The starting design is an antibody Fv that sits against a loop-rich face of a bacterial NlpC/P60 family protein, with both variable domains touching the target.

Target sequence: MTAARSGVGGEYKWGSAEFKSWDASGLVAWVYQDQGVQVPRTAPWTVGTRTESPQPGDLVAQDWNPDRNRWEHVGVYVGQGRMVSAVNESTGTREHPVTQTGSDPVYFDILGGQ

Starting design: VH: EVQLVESGGGLVQPGGSLRLSCAASGFTVSDNQMSWVRQAPGKGLEWVSVIYVEGYTSYADSVKGRFTISRHNSKNTLYLQMNSLRAEDTAVYYCARFGVRSAVWGQGTTVTVSS VL: DIVMTQSPSFLSASVGDRVTITCRASQGIFTFLAWYQQKPGKAPKLLIYAASKLASGVPSRFSGSGSGTEFTLTISSLQPEDFATYYCQQTSEPSAYTFGQGTKLEIK

In silico complex, binder last:
Amino acid sequence: MTAARSGVGGEYKWGSAEFKSWDASGLVAWVYQDQGVQVPRTAPWTVGTRTESPQPGDLVAQDWNPDRNRWEHVGVYVGQGRMVSAVNESTGTREHPVTQTGSDPVYFDILGGQ
Amino acid sequence: EVQLVESGGGLVQPGGSLRLSCAASGFTVSDNQMSWVRQAPGKGLEWVSVIYVEGYTSYADSVKGRFTISRHNSKNTLYLQMNSLRAEDTAVYYCARFGVRSAVWGQGTTVTVSS
Amino acid sequence: DIVMTQSPSFLSASVGDRVTITCRASQGIFTFLAWYQQKPGKAPKLLIYAASKLASGVPSRFSGSGSGTEFTLTISSLQPEDFATYYCQQTSEPSAYTFGQGTKLEIK
């Protein structure tokens, strides 16, 4: 939780995972690395277990694109329907409602010890 | 306890078909990325196929167009449909779940393709 | 697909020796590299994940290092139970978790 919120105000930078200079998947990779957990840079959800009971720290995935075989937006769930994500180049990294960046979120348990 | 158990291997002639099954316990197949890996006699491990939670599938070039990975959610089972089998497909086939800091493997099922 | 190349393919050593196995990736994979041990007739066993982190229950004589394209598995003092085949696996591209060709470690 703390790691994800520490990135608020950071810029969006395509292809980057540097602190406060990252894209959506880069922020996610950085947050889990800070917790000692390594996730694939371009497909971080793939090592997680889908859950219908999301907990703070779970990965939030939005807008599956079958043509590109990826979730178009990812972030870190912080509870109460809210997430931290690198939204886009104009907005940057924010804590915001999950519904702001998508309508059909899927959650993945990354930290659950698998 | 998580476990994977493969079945469906056997002897088949070139050009034949087999369907391998991988029964999972202790976790839900459809909530996890699942893989098939094979090992020819005396040879190394070869990645074969993957299925994502979202249903995306990918295959090694050596099996594209002949093999199909799938799953049955209510049976909690992963499958590999193998068509147009060749002698070089002879191997032990493993199903696996590769996690962040763990890997779950079955014990394998043997496929022998021989005239 | 990312091609993984191991060196050597075959290694003969004595109990107590320090052995080193190398794995190279065809492109940068940061630290997304796993090492497996396999004994005849058995499924592979995870030794190292994230290039350098020991899997649960693995003896501390095993260690991993490297990043980018070159990685090393080291056994600091070889034991009789360590004679096996070792594989690296890249975990950077989850759509194709490819393996090295293996290193067979035999007793001298």
């Amino acid at each position: 939780m703390t790691a994800a919120r520490s990135g608020v105000g950071g810029e969006y930078k395509w292809g980057s995972a540097e602190f406060k200079s990252w894209d959506a998947s880069g922020l996610v990779a950085w947050v889990y690395q800070d917790q000692g957990v390594q996730v694939p840079r371009t497909a971080p959800w793939t090592v997680g277990t889908r859950t219908e009971s999301p907990q703070p720290g779970d990965l939030v995935a939005q807008d599956w694109n079958p043509d590109r075989n990826r979730w178009e937006h990812v972030g870190v769930y912080v509870g109460q329907g809210r997430m931290v994500s690198a939204v886009n180049e104009s907005t940057g990294t924010r804590e915001h409602p999950v519904t702001q960046t998508g309508s059909d979120p899927v959650y993945f348990d990354i930290l659950g010890g698998q | 306890e998580v476990q994977l158990v493969e079945s469906g291997g056997g002897l088949v002639q070139p050009g034949g078909s087999l369907r391998l099954s991988c029964a999972a316990s202790g976790f839900t197949v459809s909530d996890n990325q699942m893989s098939w890996v094979r090992q020819a006699p005396g040879k190394g491990l070869e990645w074969v196929s993957v299925i994502y939670v979202e249903g995306y599938t990918s295959y090694a070039d050596s099996v594209k167009g002949r093999f199909t990975i799938s799953r049955h959610n209510s049976k909690n089972t992963l499958y590999l449909q193998m068509n147009s089998l060749r002698a070089e497909d002879t191997a032990v086939y493993y199903c696996a779940r590769f996690g962040v800091r763990s890997a779950v493997w079955g014990q394998g099922t043997t496929v022998t393709v021989s005239s | 697909d990312i091609v993984m190349t191991q060196s050597p393919s075959f290694l003969s050593a004595s109990v107590g020796d320090r052995v080193t196995i190398t794995c190279r990736a065809s492109q940068g994979i940061f630290t997304f590299l796993a090492w497996y041990q396999q004994k005849p007739g058995k499924a592979p066993k995870l030794l190292i994940y994230a290039a350098s982190k020991l899997a649960s229950g693995v003896p501390s004589r095993f260690s991993g290092s490297g990043s980018g394209t070159e990685f090393t598995l080291t056994i600091s003092s070889l034991q009789p139970e360590d004679f096996a085949t070792y594989y690296c696996q890249q975990t950077s591209e989850p759509s194709a978790y490819t393996f090295g060709q293996g290193t067979k470690l035999e007793i001298k």

Residues are numbered sequentially along each chain, without an antibody numbering scheme. Binder residues carry a VH or VL tag, and untagged residues belong to the target.

VH meets T49 and R50 through CDR-H1, an aromatic patch of W64, W71 and F108 through CDR-H2, and V37, V47 and the terminal Q114 through CDR-H3. VL covers the loop from G36 to P40 and reaches on to A43 and T46.

Every structure and outcome here is a computed prediction, and none has been tested in the lab. Each variant is built on the best design so far, called the baseline, and compared with it.

## Tyrosine at VH 54

What does VH E54Y do in CDR-H2? It ranks far lower than the baseline. The glutamate lies against W64 and W71 and hydrogen bonds to W71, while the variant has no reliable pose. An aromatic ring might seem a natural partner for tryptophans, but it may be too bulky here, or unable to put a hydrogen bond acceptor in the same spot.

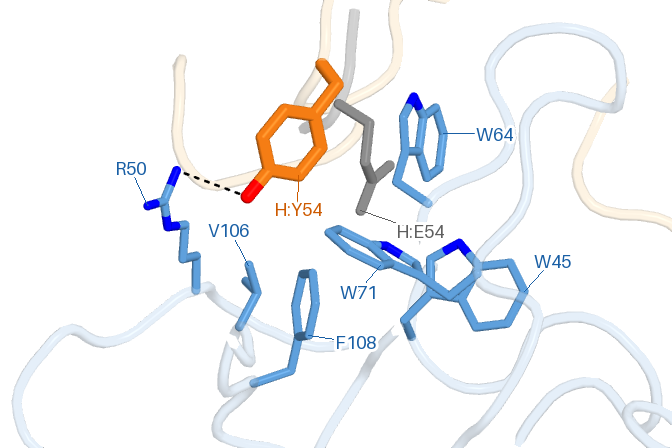
VH E54Y near W45, W64, W71 and F108, with the old side chain in gray, the new one in orange and target residues in blue. Dashes in these pictures mark polar contacts in a single prediction; the text follows the consensus of the predictions, so the two can differ.

## Two neighbors in CDR-H1

How does VH D31Q/N32L fare? The calculation strongly disfavors it. In the baseline, VH D31 holds R50 through a salt bridge, packing and a backbone hydrogen bond, and VH N32 hydrogen bonds to T49. Glutamine lacks the charge and leucine lacks a polar side chain, but with no dependable pose, neither can be singled out.

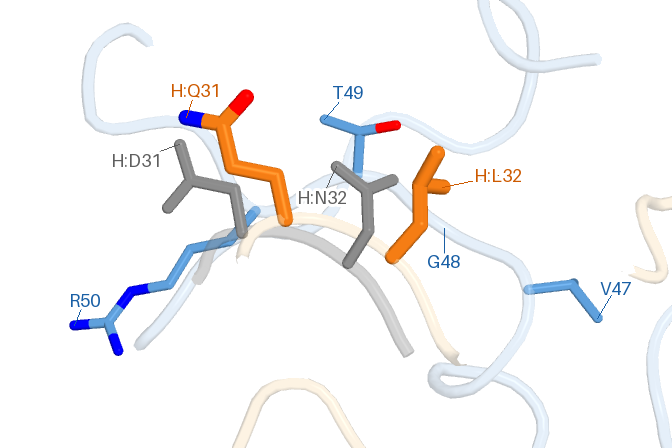
VH D31Q/N32L beside target residues V47 to R50.

## Leucine in CDR-L3

Is there room for VL P94L? The variant ranks far lower. The proline nestles against P40, A43 and T46, and the leucine version cannot be placed with confidence. A compact ring that also stiffens its loop probably fits this spot better than a longer, branched side chain.

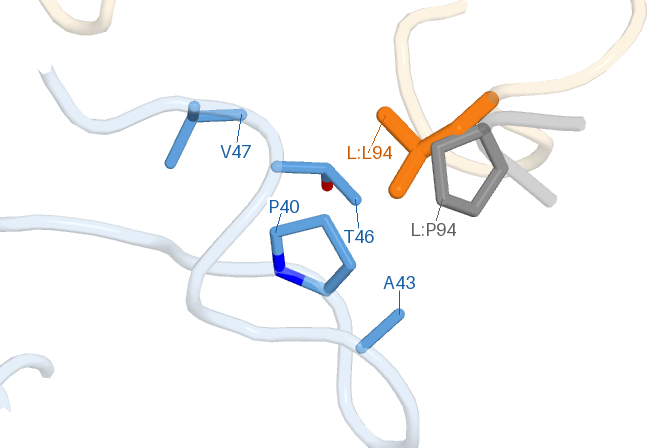
VL P94L with target P40, A43, T46 and V47.

## Replacing two acids

What happens with VH D31S/E54R? The pair is heavily disfavored, and the pose becomes uncertain. Serine gives up the salt bridge to R50, while arginine cannot accept a hydrogen bond from W71 as glutamate does. The tyrosine variant shows that changing VH 54 can be enough for such a drop, so this says little about VH 31.

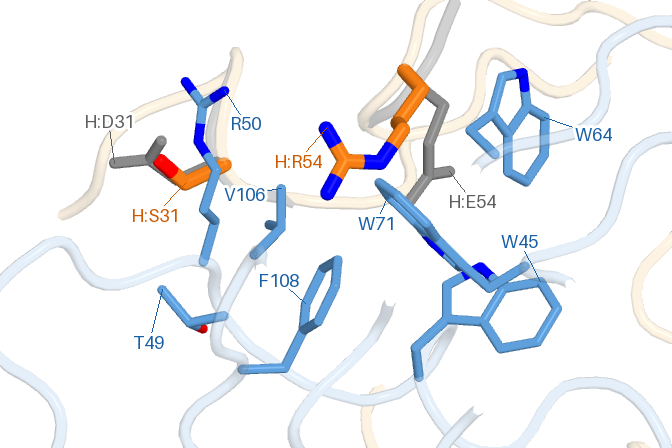
VH D31S/E54R, laid onto the baseline pose, near R50, W64 and W71.

## Moving aromatic rings

Does VH Y52T with VL F32I/A50F suit the surface? It ranks well below the baseline, with no clear placement. The mutations remove one ring from T46 and W64 and another from Q38, V39 and P40, then add a ring where a small alanine touched Q38. Lost packing and crowding are both plausible causes.

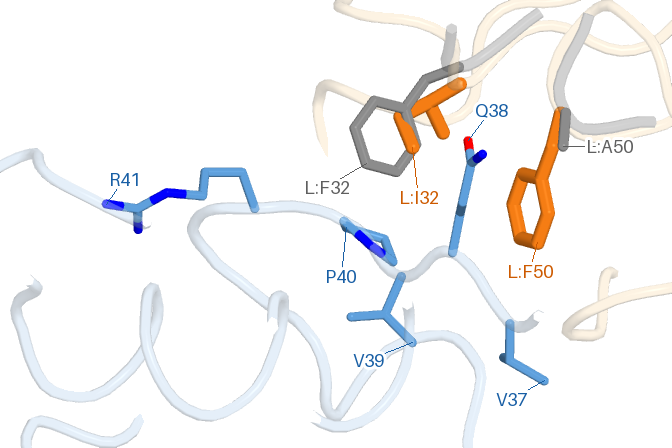
VL F32I/A50F along target residues V37 to R41.

## Threonine at VH 54

What about a small polar residue, VH E54T? This is strongly disfavored too, and yields no trustworthy pose. Threonine can hydrogen bond, but it is uncharged and probably too short to lie along W64 and reach W71. With both a larger and a smaller residue ranking far lower, the site seems to depend on glutamate's particular reach and chemistry.

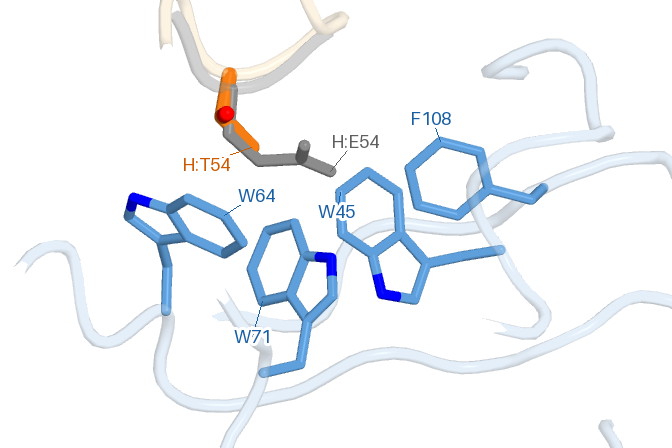
VH E54T among W45, W64, W71 and F108.

## Smaller residues in two VH loops

How does the calculation treat VH N32S/Y52P? It ranks the pair lower, though the complex still has a defined pose. Serine only grazes G48 and T49, without the asparagine's hydrogen bond, and proline loses the tyrosine's contacts with T46 and W64. VH Y56 gains a backbone hydrogen bond to N69, but VH E54 loses its bond to W71. The shorter side chains appear to leave the interface underfilled.

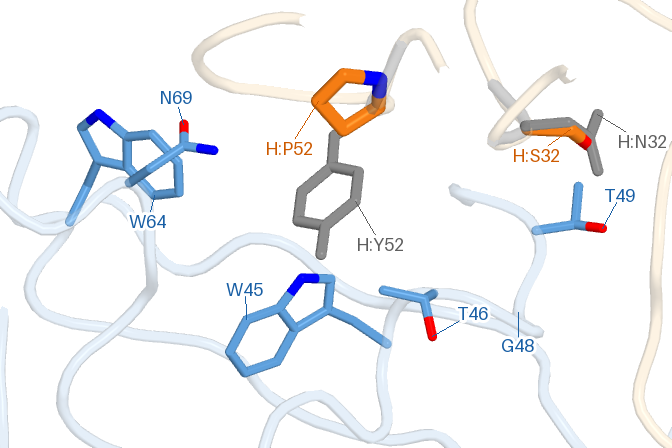
VH N32S/Y52P near T46, G48, T49 and W64.

## Shifting bulk in CDR-H3

What comes of VH G99F/V100A? The calculation favors it, and it becomes the baseline. The glycine hardly touched V47 and Q114, whereas phenylalanine packs against V47 and G113. Alanine gives up the valine's contact with V37, stays on V47 and gains a backbone hydrogen bond to Q114. The ring may fill empty space while its smaller neighbor lets the loop settle, although their contributions cannot be separated.

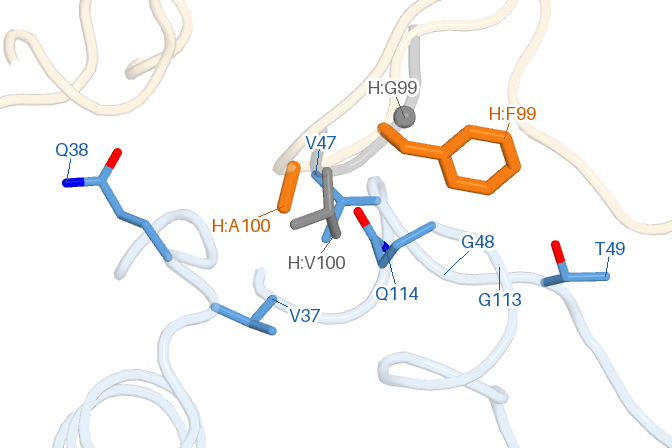
VH G99F/V100A with V37, V47, G113 and Q114.

## Polar residues across VH

Can the interface take VH N32H/Y52H/A100N? The variant is disfavored by a wide margin and has no settled pose. The histidines alter the hydrogen bonding partner of T49 and the ring against T46. Asparagine puts a polar amide where alanine met the hydrophobic V47, a possible mismatch, but any of the three could be responsible.

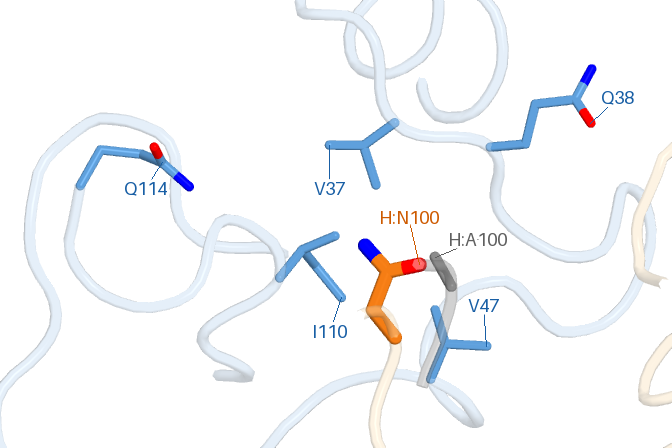
VH A100N near V37, Q38, V47 and Q114.

## An amide and a leucine in CDR-H2

Where does VH E54Q/Y56L rank? It falls far below the baseline, without a credible pose. In this baseline, VH E54 hydrogen bonds to both W45 and W71, and VH Y56 rests on N69. Glutamine keeps the length of glutamate but is a weaker acceptor, which hints that the carboxylate matters. The missing tyrosine ring could equally contribute.

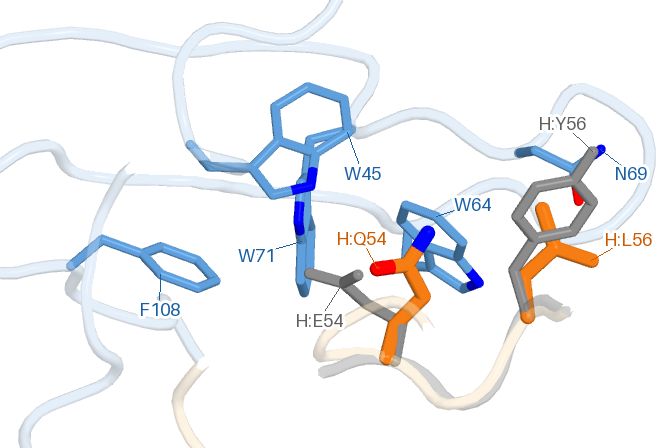
VH E54Q/Y56L, laid onto the baseline pose, with W45, W64, N69 and W71.

## Changes in CDR-H1 and CDR-H3

What is the effect of VH N32L/A100I/R101K? The calculation strongly disfavors the set and cannot place it reliably. Leucine cannot make the side chain hydrogen bond to T49, and isoleucine adds bulk beside V47. Lysine keeps the charge of VH R101, which lay against V37 and Q114, but changes its shape. Every variant that alters VH N32 has ranked lower, though always alongside other mutations.

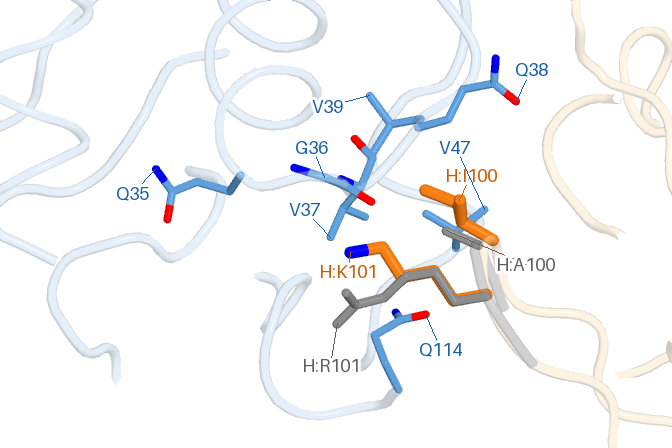
VH A100I/R101K, laid onto the baseline pose, near V37, V47 and Q114.

## Three loops at once

How does VH D31S/R101F with VL F32I compare? It ranks much lower, and its pose is unresolved. The mutations remove the salt bridge to R50, replace the arginine at V37 and Q114 with a rigid ring, and put a branched side chain over Q38 to P40. Both variants containing VL F32I have dropped sharply, but neither isolates it.

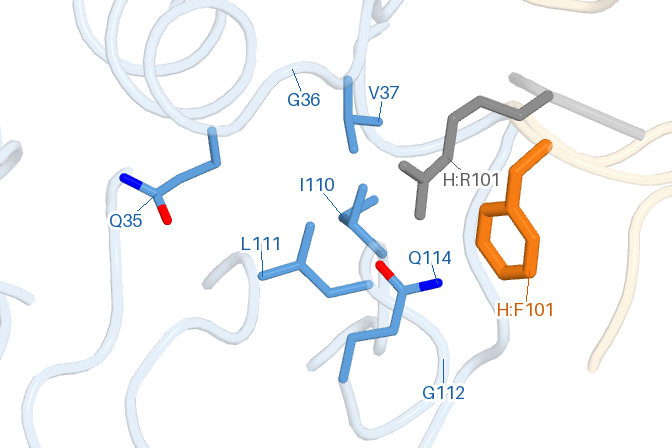
VH R101F near V37, L111 and Q114.

## Methionine in CDR-L1

What does VL F32M do on its own? It ranks higher and is carried forward. Methionine packs against Q38, V39 and P40, just as phenylalanine did, so the contacts do not explain the gain. Its flexible, unbranched chain may follow the loop more closely. An aromatic ring is evidently not required here.

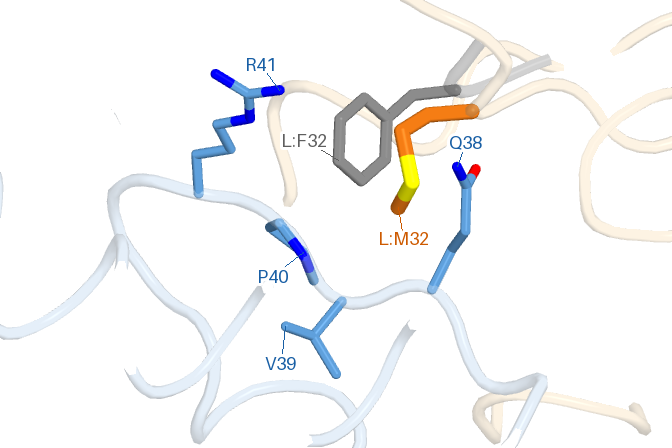
VL F32M against Q38, V39, P40 and R41.

## Aspartates in both CDR3 loops

What follows from VH S30A/A100D with VL S92D? The variant is strongly disfavored, and the binder moves to a different pose. VH D100 leaves V47 and Q114 for the target's T99 and Q100. VL 92, which only brushed P40, now bonds to R82 and forms a salt bridge with R94, while VH 30 drifts from the edge of R50 toward E52 and P54.

Meanwhile VH N32 loses its packing on T49, VH E54 its bond to W71, and VH R101 its contact with V37. A charge beside V47 may be unwelcome, and a new salt bridge means little if the established interface is lost.

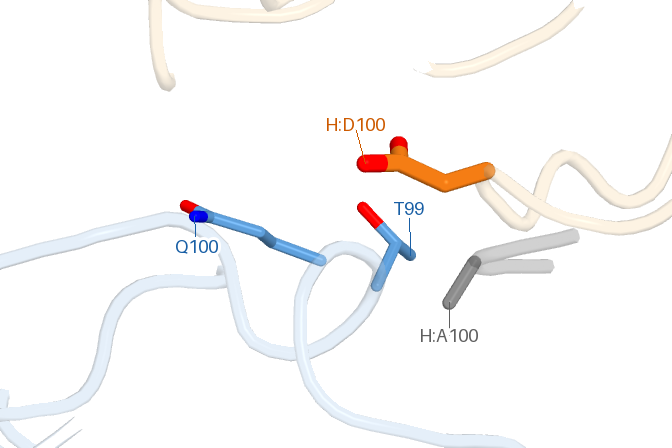
VH A100D with target T99 and Q100, shown with the old binder laid onto the variant's pose.

## Residues around T46

How is VH R97L with VL P94A judged? It ranks lower. In the baseline, VH R97 hydrogen bonds to the backbone of T46, V47 and G48, whereas leucine makes no lasting contact. Alanine at VL 94 keeps T46 but lets go of P40 and A43. Packing is also lost between VH R101 and Q114, and between VL A50 and Q38. Both mutations thin the interface, so they may share the cost.

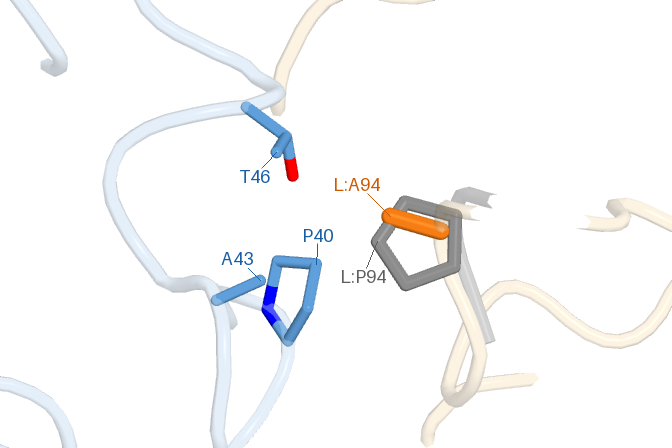
VL P94A with P40, A43 and T46.

## The CDR-H3 arginines

What does the calculation make of VH S30T/R97P/R101Y? It ranks the variant far lower and finds no convincing pose. VH S30 only skims R50, so the arginines are the likelier cause. Proline cannot donate the hydrogen bonds that VH R97 makes to T46 through G48, and it may distort the loop. Tyrosine replaces an arginine that packs against V37 and Q114 and here bonds to the L111 backbone.

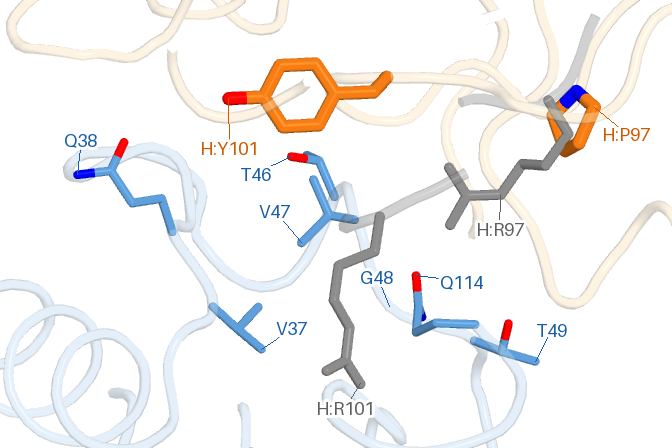
VH R97P/R101Y, laid onto the baseline pose, near V37, T46 to G48 and Q114.

## Two aromatics and an acid

How does VH D31F with VL F30W/K53D turn out? It is favored and becomes the baseline. VH F31 gives up the salt bridge to R50 but keeps the backbone hydrogen bond, and packs against both R50 and E52. An aromatic face can pair well with arginine, and it removes a negative charge near E52.

The old VL residues only grazed R41 and G36, and their replacements make no consistent contact. That points toward VH F31 as the source of the gain, though it was never tried alone.

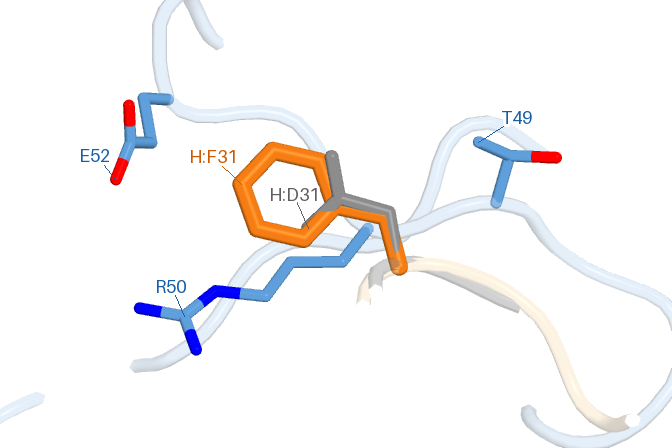
VH D31F beside T49, R50 and E52.

## What this target wants

The best design overall carries VH D31F/G99F/V100A and VL F30W/F32M/K53D. It ranks far above the start, and its interface is predicted with confidence.

Final design: VH: EVQLVESGGGLVQPGGSLRLSCAASGFTVSFNQMSWVRQAPGKGLEWVSVIYVEGYTSYADSVKGRFTISRHNSKNTLYLQMNSLRAEDTAVYYCARFFARSAVWGQGTTVTVSS VL: DIVMTQSPSFLSASVGDRVTITCRASQGIWTMLAWYQQKPGKAPKLLIYAASDLASGVPSRFSGSGSGTEFTLTISSLQPEDFATYYCQQTSEPSAYTFGQGTKLEIK

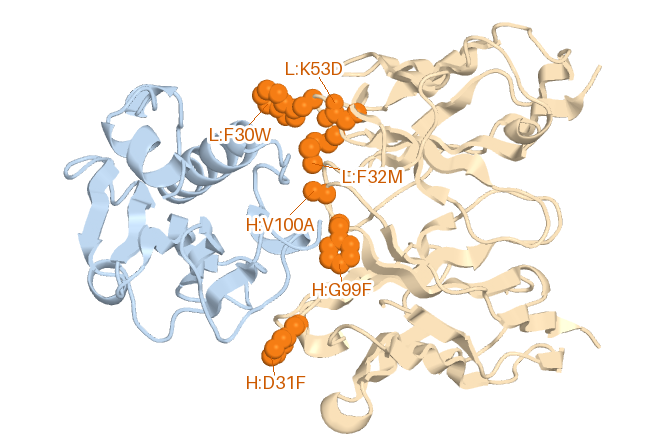
The whole final complex, with the target in pale blue, the binder in pale orange and the side chains that differ from the start as orange spheres.

The predictions favor a few well-placed polar anchors. The clearest is glutamate at VH 54, bonding to W45 and W71 and lying against W64. Arginine at VH 97 for the T46 to G48 backbone and asparagine at VH 32 for T49 also look worth keeping, as do VH Y52 on T46 and W64 and VH R101 on Q114, though these four were only changed in combination.

Around the anchors, the predictions favor fitted nonpolar side chains: methionine at VL 32 over Q38 to P40, and proline at VL 94 against P40, A43 and T46. Phenylalanine at VH 99 with alanine at VH 100 suits the area around V47 and Q114. At VH 31, a ring against R50 and E52 appears able to replace the salt bridge.

The calculation argues against replacing VH E54 or putting leucine at VL 94. Less directly, it warns against larger or more polar residues at VH 100, isoleucine at VL 32, and nonpolar replacements for the side chains that hydrogen bond to T46 through T49.